The target was a bacterial MaoC family dehydratase.

Target sequence: MTNPWTSVPSVRRCGAPNPSRRASTVVDYDPALIGKVFEITEPVTVTPEMIRNFCEALGETNPLYTDEQAAKNGPYGGIVAPPAFAITFRNGRHFFQNIPRFGRSGFDAGKDVEFVSPIRPGDQVTLNSSVKEIYEKTGRSGSMVFVVVRSTLKNQRGEVVAHIDHRFMHRA

Starting binder sequence: MSLSDKYPSVEYAQRLAKKYFGRLAEPAYHGRRVRFTSEEEARVLEIMPDLLEHDAEEKRRAAQ

This is the structural model for those sequences.
Amino acid sequence: MTNPWTSVPSVRRCGAPNPSRRASTVVDYDPALIGKVFEITEPVTVTPEMIRNFCEALGETNPLYTDEQAAKNGPYGGIVAPPAFAITFRNGRHFFQNIPRFGRSGFDAGKDVEFVSPIRPGDQVTLNSSVKEIYEKTGRSGSMVFVVVRSTLKNQRGEVVAHIDHRFMHRA
Amino acid sequence: MSLSDKYPSVEYAQRLAKKYFGRLAEPAYHGRRVRFTSEEEARVLEIMPDLLEHDAEEKRRAAQ
């Protein structure tokens, strides 16, 4: 099976959410759902071992992630996890149960990941999940409803370390 | 679930992880946004937690 991953995924500057297509209002849903956190996971404590294991799995040797002395003298004042470490945290147990459904079963239509700030040893990370937007797209084969669920990763100080947007597509 | 329940082998999972996530470890990605546009690409993102759990279990076994 040929893998379409032949290049680095697109990088996009900016924190503004993607605008929905001319905010289709024909989709019937409770607007109060938008932005309402429906699940917060149990905190996961980040250990130096977890960061080392991640780096080993990728063959990553950058001293910012692997060498305490070098990292101390670097731009972060200590070991940090690589950016992609933010995508290793599991969704909450009830994540999929809380996604609004429209018509037939949905499909995973992709993800957006925003790396906001570094994760450090000792951080306690939670995933705070909410529906970010719901929009409809009408085409030749009928209506498609897109549900974007945002999981915001926060540390123990309430700081955002990453956003993971899950896009699901449903055929009406 | 273990890696062996979801993937043909540990080596397969490791290869996919290196292929898709290796570049995203670069420090320059801090403060950036990345889009994964296909269903297949999005599903591969889930492999890393499984691989890391497997590796951690193997290390605990080896330390006993």

All structures and outcomes described here were computed, and none has been tested experimentally.

## Round 1: positions 35, 39, 40 and 42

The starting binder, the first baseline, received R to A at position 35, E to D at 39, E to P at 40 and A to L at 42. R35 had formed a salt bridge with target D112, A42 had rested against target G110, E39 had grazed target D108, and E40 had no persistent contact.

The variant was predicted to bind worse and could not be placed reliably. Losing the salt bridge or putting proline in the second helix may have contributed.

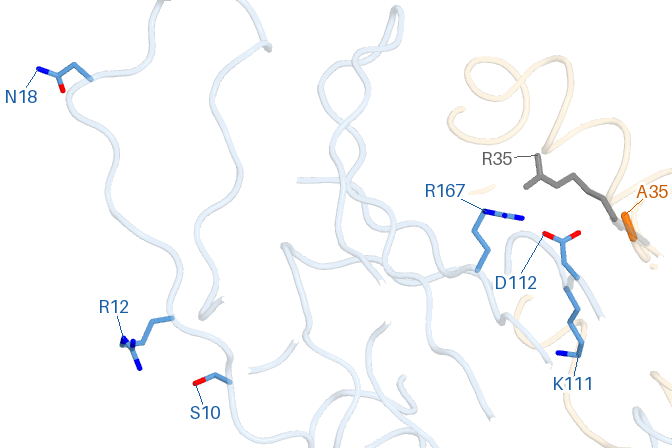
R to A at position 35, with the old side chain in gray, the new one in orange and target residues, including D112 and R167, in blue. Here and below, any dashes link polar atoms that lie close in one sampled model; some don't hold up in repeat predictions, and the text doesn't count them.

## Round 2: positions 32 and 56

The edits were R to Y at position 32, a loop residue whose backbone hydrogen-bonded to that of target F115, and A to Y at 56, which brushed target N53 from the second helix.

Predicted affinity decreased sharply. No dependable pose emerged, leaving it unclear which tyrosine was poorly accommodated.

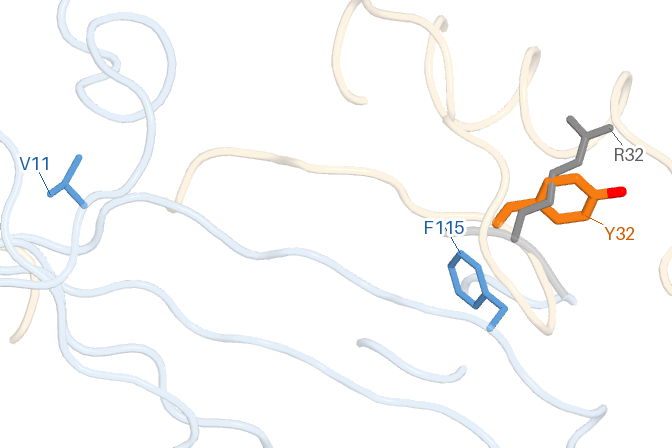
R to Y at position 32, with target V11 and F115.

## Round 3: positions 23 and 31

This round combined R to Y at position 23 with G to I at 31. Binder R23 had no regular partner, while G31 in the loop shared a backbone hydrogen bond with target F115.

The pair was disfavored by the calculation, and its placement was uncertain. The loop may need a conformation that glycine adopts more easily than branched isoleucine.

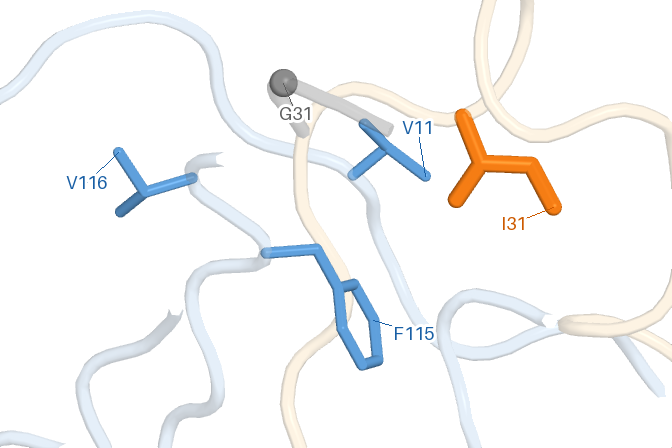
G to I at position 31, overlaid on the earlier pose, with target F115 and V116.

## Round 4: positions 20, 33, 36 and 64

The binder received Y to L at position 20, R to K at 33, F to L at 36 and Q to R at 64. R33 had contacted target E114 and formed a salt bridge with target D165. F36, in the binder's strand, had lain against target V113 and bonded to the backbone of target K111. The other two lacked stable contacts.

The modelled interface deteriorated, with no well-defined arrangement remaining. The edits at 33 and 36 were plausible causes, since keeping charge or hydrophobicity does not preserve shape.

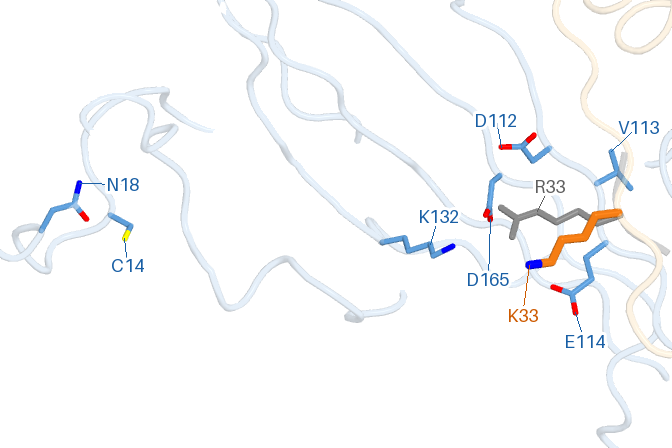
R to K at position 33, with target E114, K132 and D165.

## Round 5: positions 17, 27, 39 and 51

The edits were A to S at position 17, P to V at 27, E to G at 39 and L to F at 51. In the first helix, P27 had sat against target L64 and Y65, and A17 had grazed target L58. E39 had lightly touched target D108, and L51 had no lasting contact.

The combination was computed to be unfavorable. Its pose was too uncertain to implicate any single edit.

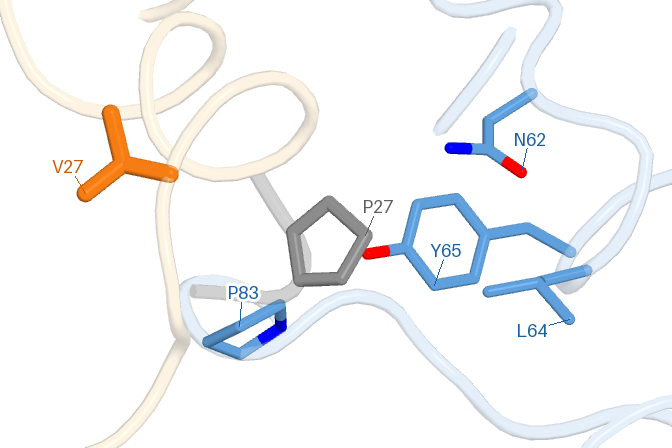
P to V at position 27, overlaid on the earlier pose, with target L64 and Y65.

## Round 6: positions 38 and 41

Near the start of the second helix, the binder received S to G at position 38 and E to N at 41. Neither original residue had consistently reached the target.

Predicted affinity increased, and this variant became the baseline. The binder shifted, with N41 hydrogen-bonding to target D108 and K111 and G38 skimming target residues 108 to 110. Binder Q14 gained contacts with target A57 and L58, while binder H30 left target P83 and P118. A neutral amide probably suited the acidic D108 better than glutamate did, and glycine may have allowed a closer approach, but the effects were not separated.

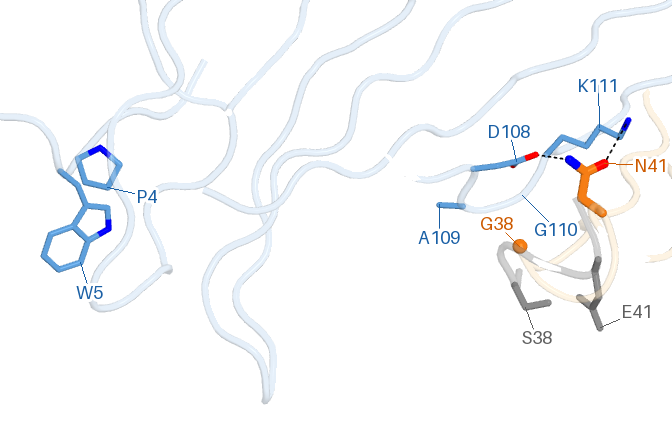
E to N at position 41 and S to G at 38, with target D108, A109, G110 and K111.

## Round 7: positions 34 and 44

V to T at position 34 was paired with V to K at 44. Strand residue V34 had bonded to target V113, backbone to backbone, and V44 in the second helix had just reached target I87.

The variant was predicted to bind far worse and had no credible pose. A charge beside the hydrophobic I87 was a likely liability, although the threonine could not be excluded.

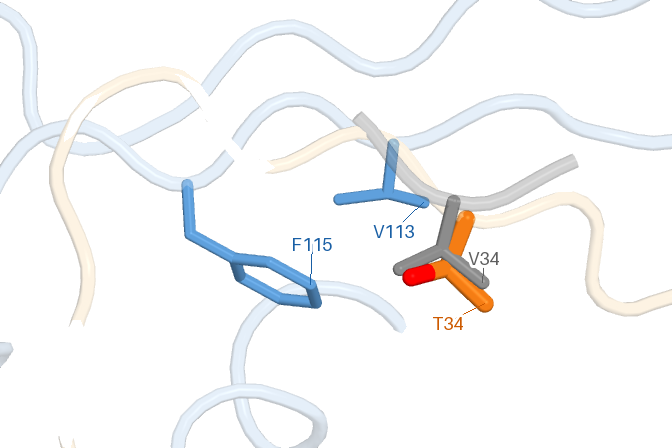
V to T at position 34, with target V113 and F115.

## Round 8: positions 34 and 55

The edits were V to I at position 34, the backbone partner of target V113, and D to Q at 55, which lay against target A57 and near the like-charged target E56.

The calculation disfavored the pair. I34 kept the backbone bond, and Q55 hydrogen-bonded to E56, but binder M48 lost contact with target I87. That loss of hydrophobic packing may have outweighed any relief of charge repulsion.

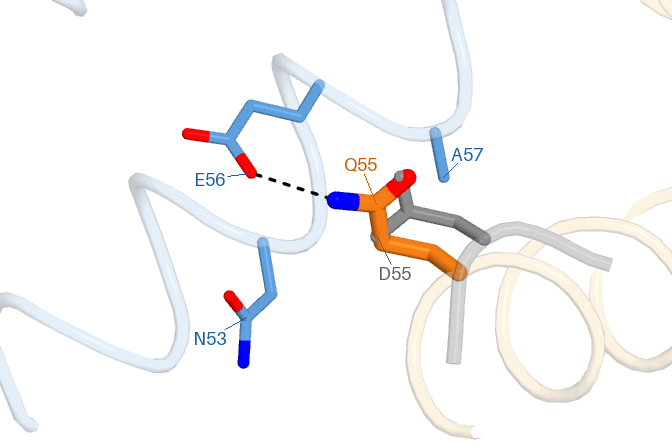
D to Q at position 55, with target N53, E56 and A57.

## Round 9: position 52

The only edit was L to S at position 52, where the leucine had extended from the second helix onto target F54 and A57.

The modelled interface deteriorated severely, and the binder could no longer be positioned with confidence. Small, polar serine presumably could not cover this hydrophobic patch.

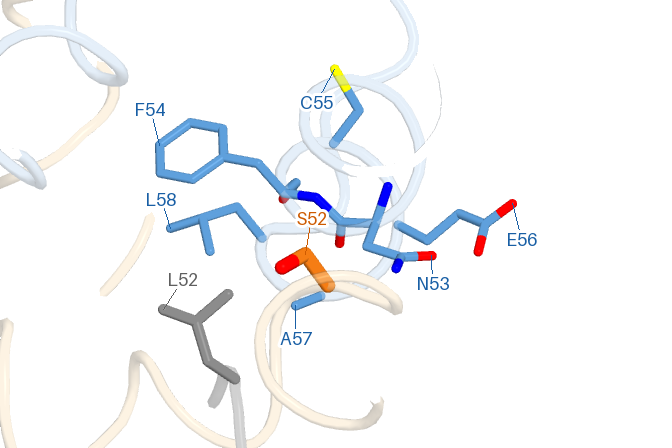
L to S at position 52, overlaid on the earlier pose, with target F54, A57 and L58.

## Round 10: position 24

The first helix received L to Q at position 24. The leucine had nestled against target A84 and F115 and shared a backbone hydrogen bond with A84.

This edit was computed to be highly unfavorable, leaving no reliable pose. Because glutamine is similar in size and offers the same backbone groups, the site probably needed a nonpolar side chain.

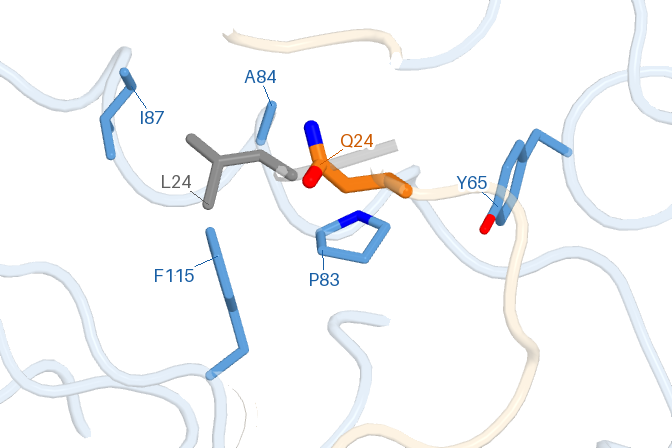
L to Q at position 24, with target A84, I87 and F115.

## Round 11: positions 21, 30, 44 and 49

The edits were F to T at position 21, H to R at 30, V to M at 44 and P to R at 49. F21 had contacted target L58 and I87. H30 had grazed target F115 and V116, V44 had grazed target I87, and P49 had no regular partner.

Predicted affinity increased greatly, and all four edits entered the baseline. M44 settled against I87 and T21 against target A84, while neither arginine held a contact. Binder L24 additionally reached target V113, although binder R32 lost its backbone bond to F115. The longer methionine may have taken over the covering of I87, and removing proline may have steadied the second helix, but no edit was tested alone.

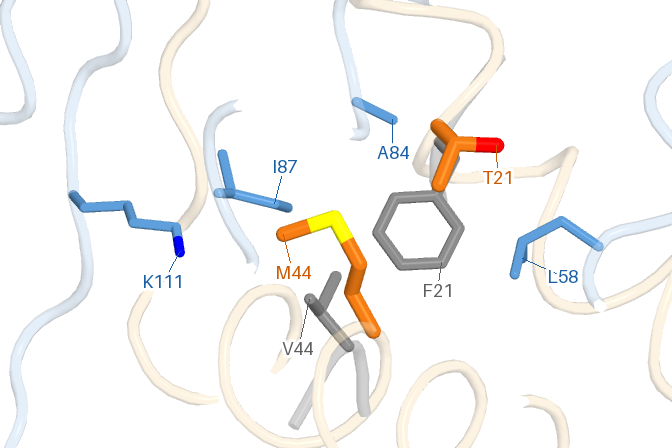
F to T at position 21 and V to M at 44, with target L58, A84 and I87.

## Round 12: positions 17 and 55

A to S at position 17 was combined with D to Q at 55. A17 had only brushed target L58, and D55 had rested on target A57 beside target E56.

The pair was strongly disfavored by the calculation. S17 lay more firmly against L58, whereas Q55 made only glancing contact with target N53 and A57. A hydroxyl against leucine and looser packing at position 55 could each have been costly.

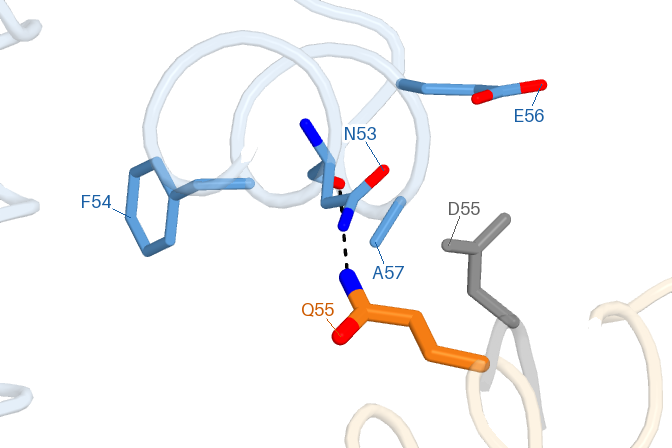
D to Q at position 55, with target N53, F54, E56 and A57.

## Round 13: positions 17 and 34

The binder received A to L at position 17, at the edge of target L58, and V to R at 34, whose backbone paired with target V113.

Predicted affinity was essentially unchanged, and the baseline was kept. L17 engaged L58 and R34 preserved the backbone bond, suggesting that this strand position depended mainly on its main chain. Lost contacts, including binder M48 with target F54 and binder L51 with L58, may have offset the new packing.

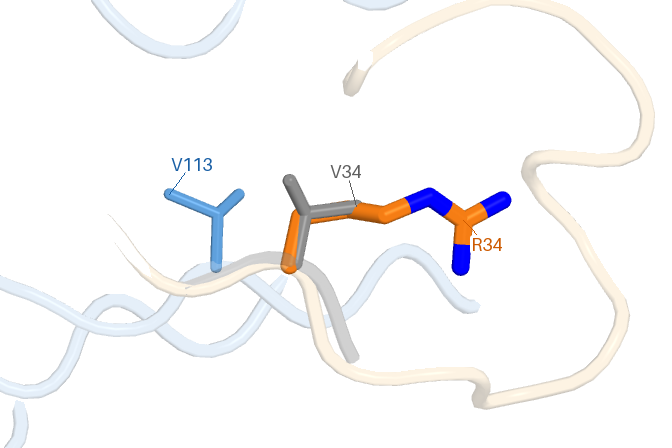
V to R at position 34, with target V113.

## Round 14: positions 24, 32, 36 and 59

The edits were L to E at position 24, R to M at 32, F to I at 36 and K to L at 59. L24 had contacted target A84, V113 and F115, and R32 had skimmed target residues 113 to 115. The F36 backbone had bonded to target K111 and R167, while K59 had touched target N53 and formed a salt bridge with target E56.

The variant was predicted to bind much worse, and its position was unresolved. Placing a charge in the hydrophobic site of L24 was a likely cause, consistent with round 10, though the other edits may have added to the damage.

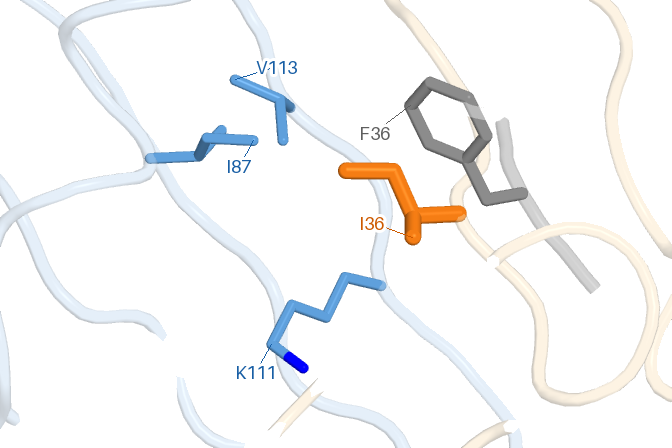
F to I at position 36, with target I87, K111 and V113.

## Round 15: position 59

K to R at position 59 replaced the second-helix lysine that lay against target N53 and paired with target E56.

The edit was computed to be about neutral and was not retained. R59 kept the salt bridge and added a hydrogen bond to N53, so either positive side chain appeared adequate.

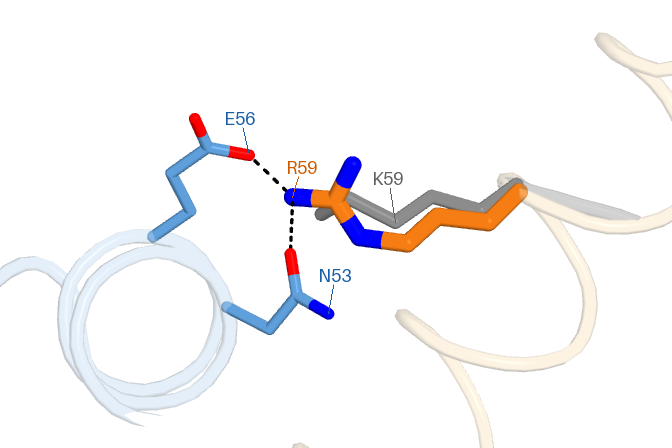
K to R at position 59, with target N53 and E56.

## Round 16: position 41

N to D at position 41 put a negative charge on the residue that had hydrogen-bonded to target D108 and K111.

The variant was predicted to bind about as well as the baseline, which stayed in place. D41 formed a salt bridge with K111 but sat near the acidic D108, so attraction and repulsion may have cancelled.

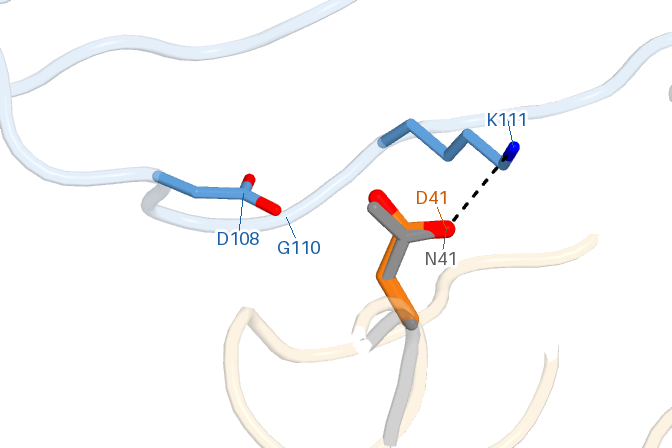
N to D at position 41, with target D108, G110 and K111.

## Round 17: position 27

The first helix received P to A at position 27. In this baseline, the proline had made only marginal contact with target Y76.

The modelled interface improved, and the edit was carried forward. A27 met target F115, binder A28 gained contacts with target P83 and F115, and binder V34 closed onto target V113. Alanine probably let the helix fit more closely against this nonpolar surface. Valine had brought no evident benefit in round 5, but it is bulkier and came with other edits in an earlier background.

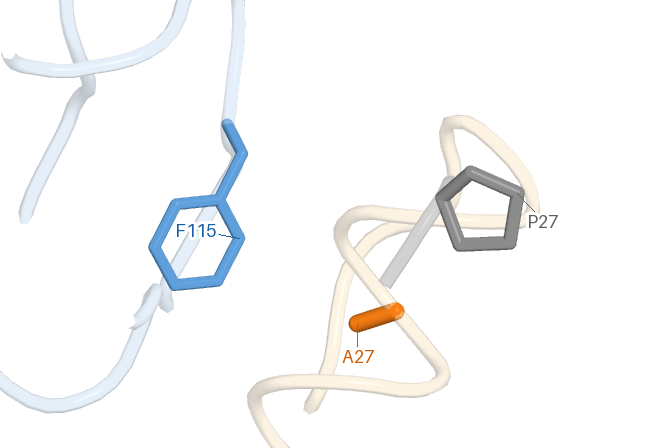
P to A at position 27, with the old binder overlaid on the new pose beside target F115.

## Round 18: positions 32 and 55

R to W at position 32 was combined with D to N at 55. R32 had grazed target V113, and D55 had contacted target A57 near target E56.

Predicted affinity stayed about level, and neither edit was adopted. W32 remained peripheral, while N55 kept the A57 contact and hydrogen-bonded to the backbone of target N53. The contacts did not explain why removing the like-charge pairing brought no gain.

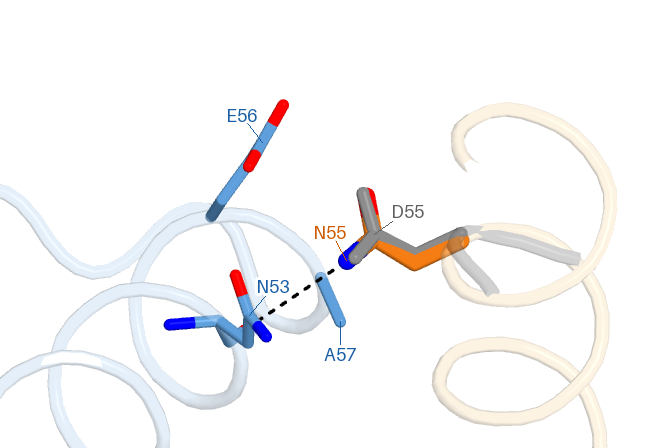
D to N at position 55, with target N53, E56 and A57.

## The best design and what the predictions favored

The best design came from round 17 and also carried the edits of rounds 6 and 11. Its interface was modelled with confidence, and it was predicted to bind far better than the start.

Final binder sequence: MSLSDKYPSVEYAQRLAKKYTGRLAEAAYRGRRVRFTGEENARMLEIMRDLLEHDAEEKRRAAQ

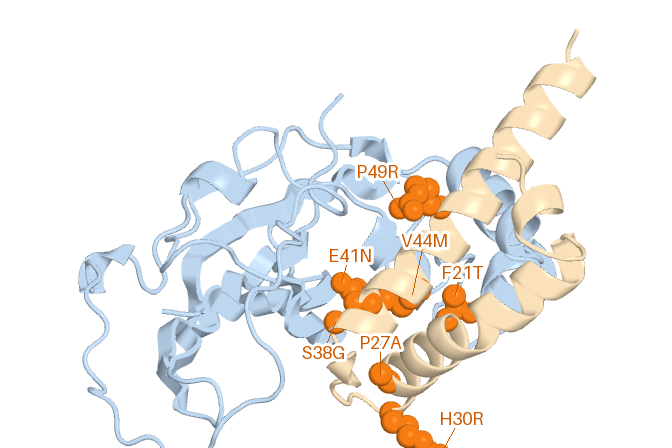
The final complex, with the target in pale blue, the binder in pale orange and side chains that differ from the start as orange spheres.

The predictions favored a binder that paired a short strand with the target's backbone and covered the nearby hydrophobic surfaces with two helices. Binder V34 and F36 supplied the backbone bonds to target V113 and K111. In the first helix, leucine at 24 and small residues at 21, 25, 27 and 28 fitted the surface formed by target P83, A84, V113 and F115. In the second, the longer nonpolar M44, M48, L51 and L52 covered target F54, L58 and I87. Single edits gave the clearest support for leucine at 24 and 52 and alanine at 27.

Polar contacts completed the modelled interface. Binder R33 and R35 met target D112, with R33 also reaching target D165, and binder Q14 bonded to the backbone of target E56 and A57. Asparagine or aspartate served at 41 beside target K111, and lysine or arginine at 59 beside E56.

The calculations argued most directly against polar replacements at 24 and 52. Lysine at 44, serine at 17, glutamine at 55 and replacement of binder G31 or F36 also appeared only in disfavored variants, though always alongside other edits. An added hydrogen bond or salt bridge did not by itself ensure higher predicted affinity.